# Tuning a nanobody against arsenate reductase

Target, arsenate reductase: MGRFFCQHAGMTGPQIQIFGTKKSTATRAAERFFKERGVKVHFVDVSAKPMSKGELTRFVQKFGVNALLDTEGKAYERANLAYLRTTEDSVVAKMLDDPALLRLPLVRGGKVLSVGEDQEAWGKMLE

Starting nanobody: QVQLVESGGGMVQPGGSLRLSCAASGFTFRYYEMSWVRRAPGKGPEWVSTITTKSGTTSYADSVKGRFTISRDNAKNTLYLQMNSLKPEDTALYYCATGAPRFVGGFQHWGQGTQVTVSS

The target site includes helical residues (Phe63, Asn66, Ala67, Tyr76, Leu81, Glu120), a strand (Ser114, Val115) and loop residues (Thr71, Glu72, Arg103, Asp118). The nanobody's CDR1 loop lies near Phe63 and Asp118, CDR2 faces Glu72, and CDR3 reaches Asn66, Tyr76 and Leu81. Numbering runs sequentially along each chain, without an antibody scheme.

All structures and outcomes here are computed predictions, and experiments could turn out differently. Every change is in the binder, and each variant is compared with the baseline, the best design up to that point.

## Variant 1

Problem: How does Arg30Ser + Ala100Gly compare with the start?

Solution: It ranks better and becomes the baseline. In CDR1, Arg30 forms salt bridges with target Asp118 and Glu120, whereas serine only grazes target Arg103. CDR3 position 100 makes no lasting contact as either residue, so the contacts do not explain the gain.

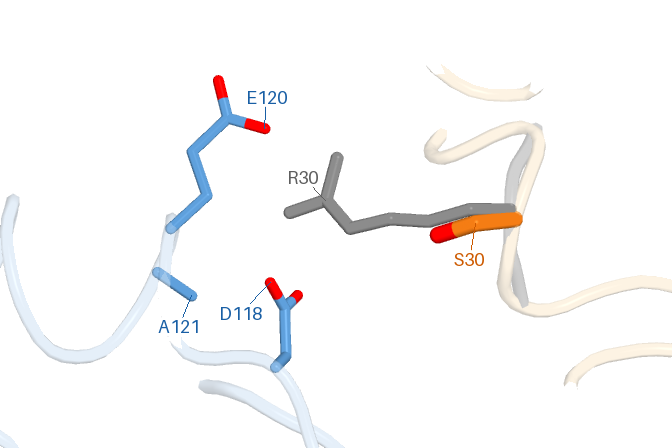
Arg30Ser, with the old side chain gray, the new one orange, and target Asp118, Glu120 and Ala121 blue. Only one of the repeated predictions is pictured each time, with dashes for its possible hydrogen bonds; a bond that most other predictions lack is treated as absent in the text.

## Variant 2

Problem: What does Arg102Ile + Phe103Gln do in CDR3?

Solution: Computed binding goes down sharply. Baseline Arg102 hydrogen-bonds to the backbone of target Thr71 and, through its own backbone, to target Tyr76. Binder Phe103 rests against target Asn66 and Thr71. The variant cannot be placed reliably, perhaps because isoleucine lacks a polar side chain and glutamine offers less hydrophobic surface.

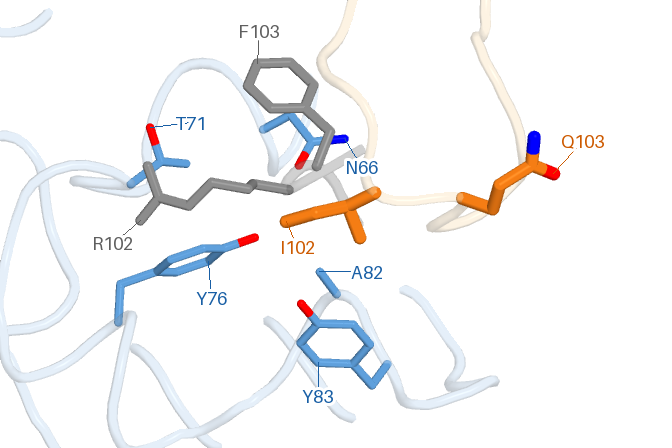
Arg102Ile + Phe103Gln, overlaid on the baseline pose near target Asn66, Thr71 and Tyr76.

## Variant 3

Problem: How does Tyr31Leu + Thr52Arg fare?

Solution: It ranks far worse, with no dependable pose. Binder Tyr31 nestles among target Phe63, Ser114, Val115 and Asp118, hydrogen-bonding to Asp118 and the Val115 backbone. Leucine's side chain cannot make those bonds. Arginine may also be too long where CDR2's Thr52 touches target Glu72, despite the complementary charge.

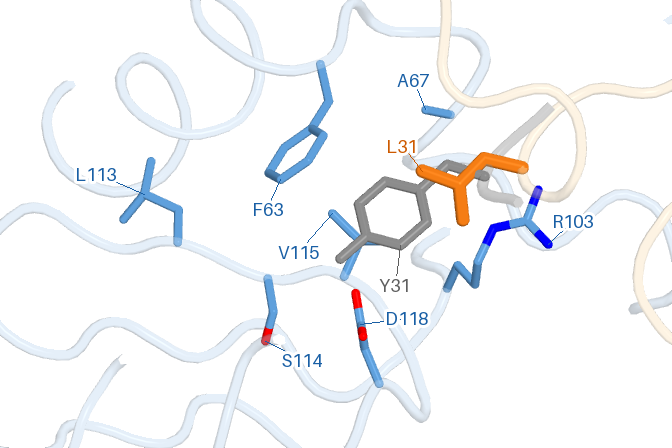
Tyr31Leu among target Phe63, Ser114, Val115 and Asp118.

## Variant 4

Problem: What follows from Tyr32Gln + Thr53Ser?

Solution: The pair is predicted to destabilize the complex greatly. In CDR1, Gln32 keeps tyrosine's hydrogen bond to the target Phe63 backbone but loses its packing against Ala67. In CDR2, Ser53 trades threonine's packing against target Arg103 for a hydrogen bond. Polar contacts seem a poor substitute for close fit at one or both positions.

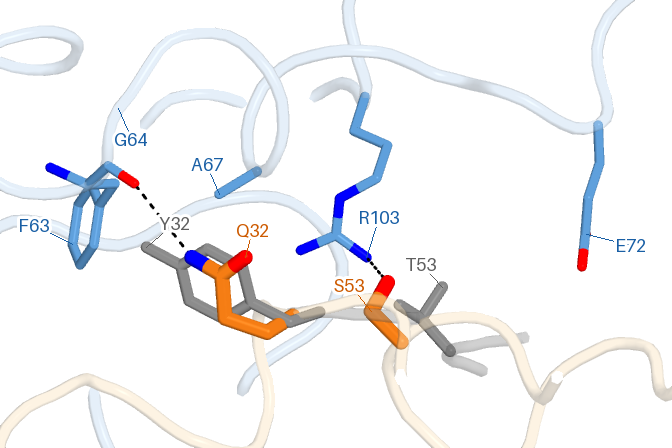
Tyr32Gln + Thr53Ser beside target Phe63, Ala67 and Arg103.

## Variant 5

Problem: Which way does Ser55Tyr + Arg102Met move computed binding?

Solution: It goes down steeply, and the binder's placement becomes uncertain. In the baseline, CDR2's Ser55 hydrogen-bonds to target Glu72, and binder Arg102 to the target Thr71 backbone. Tyrosine may crowd the first spot, while methionine offers length without arginine's polar tip. Either could be responsible.

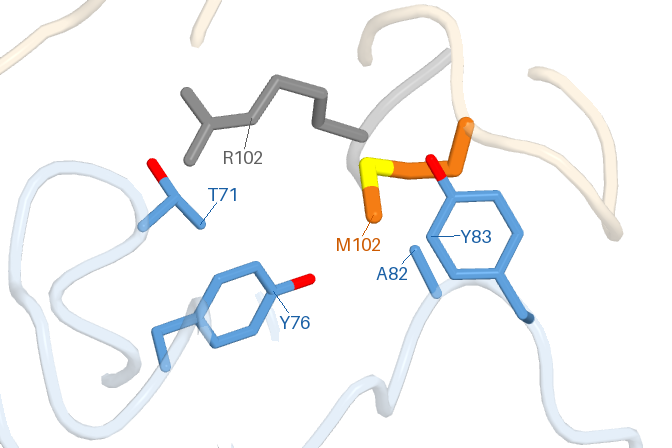
Arg102Met, overlaid on the baseline pose near target Thr71, Tyr76, Ala82 and Tyr83.

## Variant 6

Problem: Where does Ser30Thr + Thr53Leu rank?

Solution: It ranks far worse. Both original residues lie by target Arg103, with Ser30 brushing it and Thr53 pressed against it. Both replacements add bulk, so crowding is plausible, but the variant yields no trustworthy structure to confirm it.

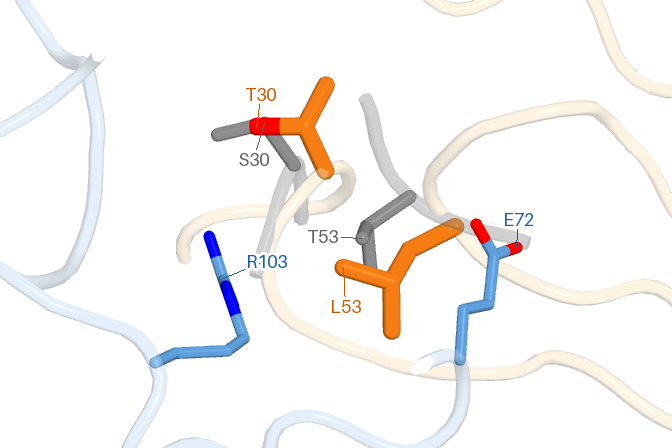
Ser30Thr + Thr53Leu near target Glu72 and Arg103.

## Variant 7

Problem: What happens with Tyr31Asp + Tyr32Phe in CDR1?

Solution: Computed binding goes down heavily, and no clear pose emerges. Aspartate removes the Tyr31 ring and would bring negative charge near target Asp118, probably a poor match. Phenylalanine keeps a ring at binder position 32, but has no hydroxyl to offer the target Phe63 backbone.

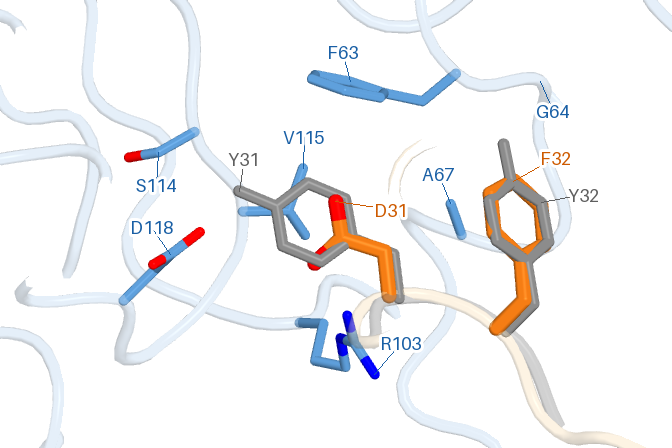
Tyr31Asp + Tyr32Phe, overlaid on the baseline pose near target Phe63, Ala67, Val115 and Asp118.

## Variant 8

Problem: How does Tyr31Asp + Thr53Pro affect the complex?

Solution: It is predicted to destabilize it severely, leaving the pose unresolved. Tyrosine's ring and hydroxyl are again missing from binder position 31. Proline replaces a threonine that leans on target Arg103, and may also distort CDR2. The two effects cannot be separated.

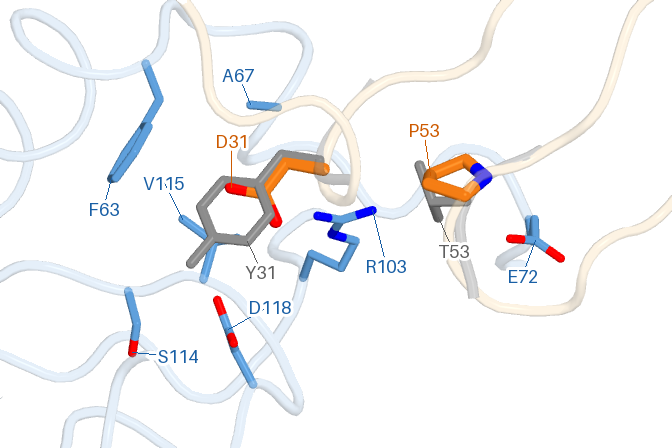
Tyr31Asp + Thr53Pro, overlaid on the baseline pose near target Phe63, Glu72, Arg103 and Asp118.

## Variant 9

Problem: What is the effect of Ser55Gly + Phe103Leu?

Solution: Computed binding goes up, and both changes join the baseline. Binder Leu103 lies against target Asn66 and Thr71 as phenylalanine does, so this contact needs no aromatic ring. Gly55 gives up serine's hydrogen bond to target Glu72. Leucine may fit more comfortably, or glycine may relax CDR2, but the contacts alone show no advantage.

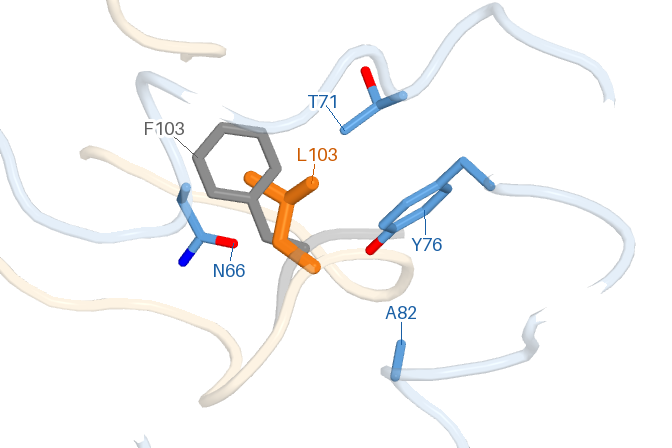
Phe103Leu beside target Asn66, Thr71, Tyr76 and Ala82.

## Variant 10

Problem: How does Arg102Tyr + Leu103Phe compare with this baseline?

Solution: It ranks far worse, and the binder shifts. Tyr102 loses arginine's hydrogen bonds to target Thr71 and Tyr76, merely skimming Tyr76 and Ala82. Phe103 leaves target Asn66 and Thr71 for a faint contact with Ala82, and binder Thr57 loses its hydrogen bond to target Glu72. Since earlier baselines accommodate Phe103, Arg102Tyr is the likelier cause.

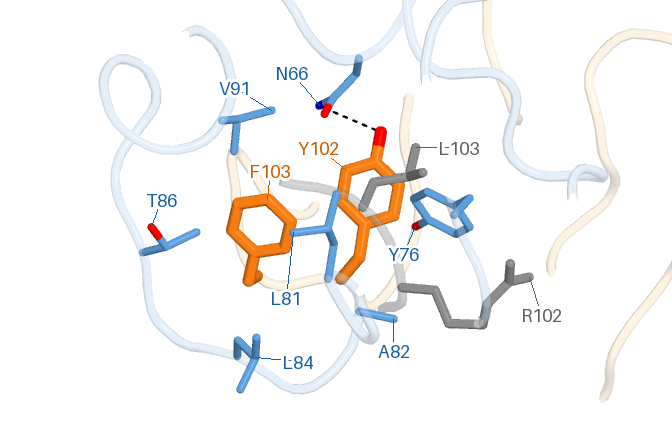
Arg102Tyr + Leu103Phe, with the old binder overlaid on the new pose near target Asn66, Tyr76 and Ala82.

## Variant 11

Problem: What does Tyr31Met + Thr52Lys do?

Solution: It is predicted to destabilize the complex strongly, and no reliable arrangement is found. Methionine is hydrophobic but cannot reproduce tyrosine's hydrogen bonds to target Val115 and Asp118. Lysine could attract target Glu72, yet may not fit in threonine's place. As in variant 3, the blame cannot be divided.

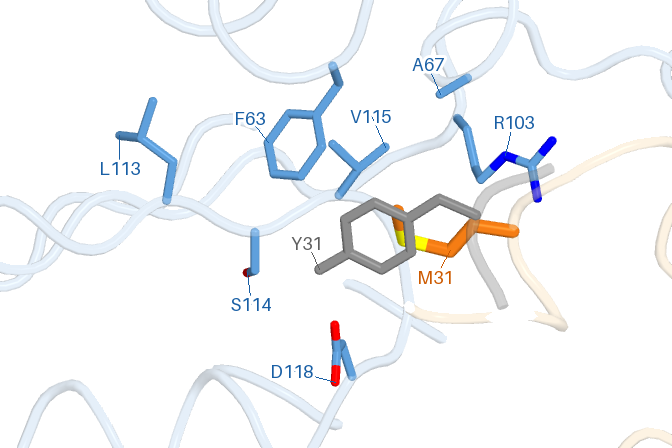
Tyr31Met among target Phe63, Ser114, Val115 and Asp118.

## Variant 12

Problem: How does Leu103Arg + Val104Gln fare in CDR3?

Solution: Computed binding goes down by a wide margin. The new arginine still touches target Thr71 but not Asn66. Gln104 keeps the backbone hydrogen bond to target Asn66, but exchanges valine's contacts with Leu81 and Val91 for packing against Val65 and hydrogen bonds to Thr86.

Elsewhere, binder Thr52 gains a hydrogen bond to target Glu72 while Thr57 loses its own. Binder Glu33 stops packing against target Thr71, and Arg102 loses its backbone bond to target Tyr76. Long polar side chains appear to unsettle a patch suited to compact hydrophobic ones.

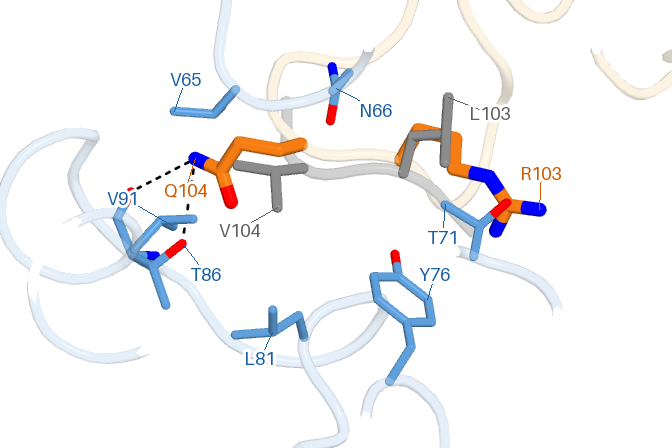
Leu103Arg + Val104Gln near target Val65, Asn66, Thr71, Leu81 and Thr86.

## Variant 13

Problem: Where does the CDR2 pair Thr52Asp + Thr57Arg rank?

Solution: It ranks worse. Arg57 replaces threonine's hydrogen bond to target Glu72 with packing and a salt bridge. However, Asp52 puts a negative charge beside that same glutamate, where Thr52 makes a neutral contact. The repulsion may outweigh the attraction.

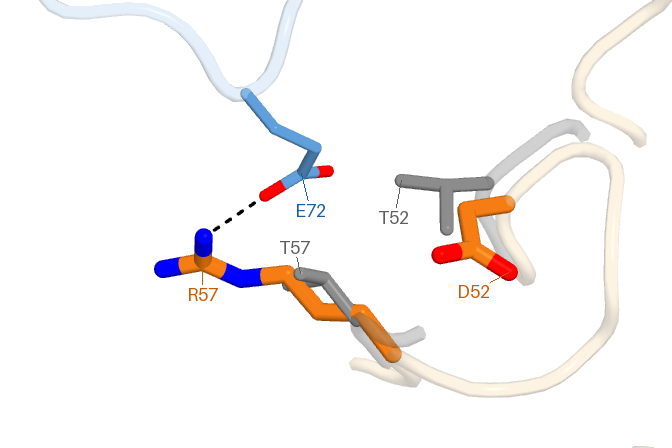
Thr52Asp + Thr57Arg around target Glu72.

## Variant 14

Problem: What follows from Ser30Arg + Gly56Ser?

Solution: The pair is predicted to stabilize the complex and is carried forward. In place of serine's glancing contact with target Arg103, the restored Arg30 lies against target Asp118 and forms salt bridges with it and Glu120. In CDR2, Ser56 hydrogen-bonds to target Glu72, which glycine hardly reaches. Both suit these acidic partners, though neither change is tested alone.

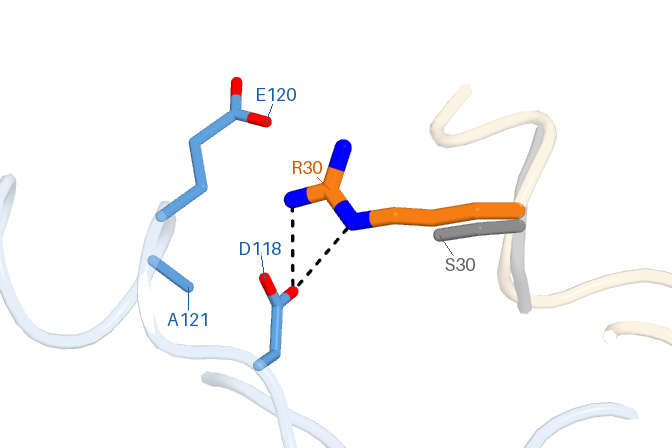
Ser30Arg beside target Asp118, Glu120 and Ala121.

## Variant 15

Problem: Which way does Tyr32Glu + Ser56Gly move computed binding?

Solution: It goes down. Binder Tyr32 sits against target Phe63 and Ala67 and hydrogen-bonds to the Phe63 backbone, whereas glutamate only brushes them. Gly56 forfeits the bond to target Glu72. Binder Arg102 gains a salt bridge with target Glu77, apparently too little to compensate.

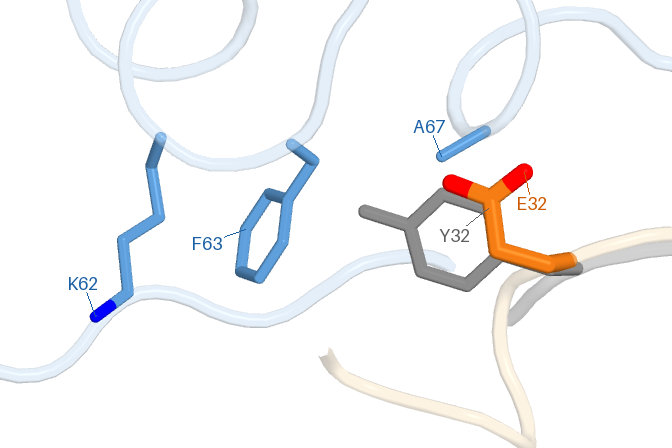
Tyr32Glu near target Lys62, Phe63 and Ala67.

## Variant 16

Problem: How does Arg30Ser + Tyr31Asn fare?

Solution: It ranks far worse and has no well-defined pose. Serine cannot form salt bridges with target Asp118 and Glu120, and asparagine is probably too short to fill tyrosine's place by target Phe63 and Val115. Earlier baselines tolerate Ser30, so suspicion falls mainly on Tyr31Asn.

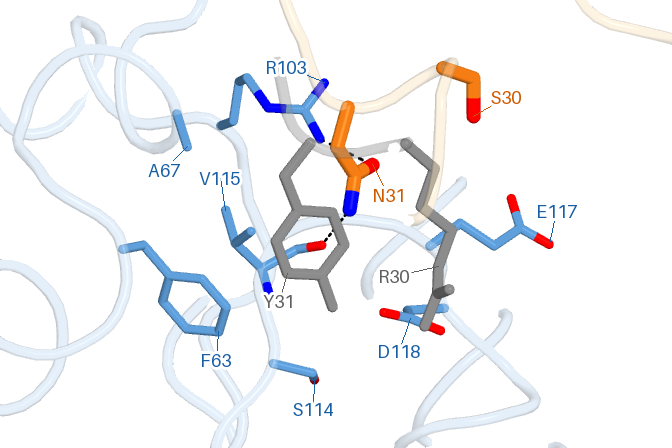
Arg30Ser + Tyr31Asn near target Phe63, Arg103, Val115 and Asp118.

## Variant 17

Problem: What is the effect of Tyr31Phe + Leu103Phe?

Solution: Computed binding goes down sharply, and the binder cannot be positioned with confidence. Phe31 retains the ring but lacks the hydroxyl that bonds to target Asp118 and the Val115 backbone. In earlier baselines, binder Phe103 meets target Asn66 and Thr71 just as leucine does, so the missing hydroxyl is the more probable cause.

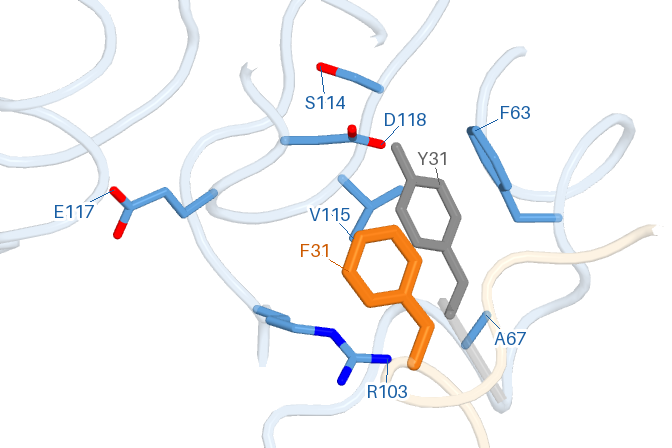
Tyr31Phe among target Phe63, Ser114, Val115 and Asp118.

## What this target wants

The best design is variant 14: QVQLVESGGGMVQPGGSLRLSCAASGFTFRYYEMSWVRRAPGKGPEWVSTITTKGSTTSYADSVKGRFTISRDNAKNTLYLQMNSLKPEDTALYYCATGGPRLVGGFQHWGQGTQVTVSS

It differs from the start by Ser55Gly + Gly56Ser + Ala100Gly + Phe103Leu, ranks far better, and has a confidently predicted interface.

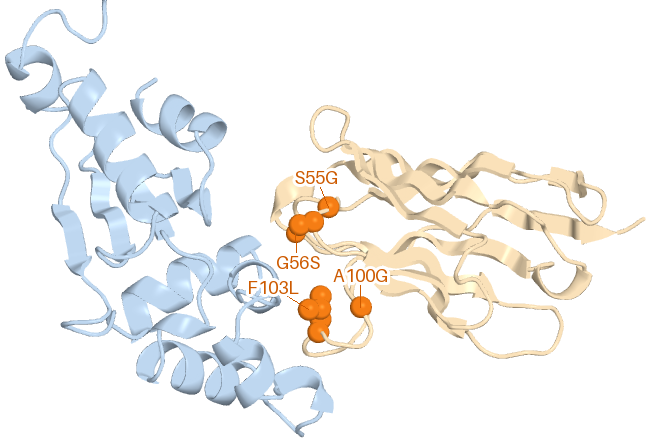
The final complex, with the target pale blue, the binder pale orange, and side chains that differ from the start as orange spheres.

Because the changes come in pairs, preferences at single positions are inferences. In CDR1, the predictions most consistently favor Tyr31, whose ring fits by target Phe63 and the strand while its hydroxyl reaches Val115 and Asp118. They also favor Tyr32 against target Phe63 and Ala67, with binder Glu33 bonding to target Thr71 alongside. Arg30 complements target Asp118 and Glu120, although serine is tolerated.

In CDR2, they favor small, neutral, polar side chains: Thr52, Ser56 and Thr57 around target Glu72, and threonine at position 53. In CDR3, they favor Arg102 by target Tyr76, followed by hydrophobic Leu103 against target Asn66 and Thr71, and Val104 against target Val65 and Leu81. Binder Gly55 and Gly100 accompany gains without making lasting contacts.

The predictions argue against replacing either CDR1 tyrosine or Arg102, placing acidic side chains beside target Glu72 or Asp118, adding bulk at binder positions 52, 53 and 55, and putting long polar residues at binder positions 103 and 104.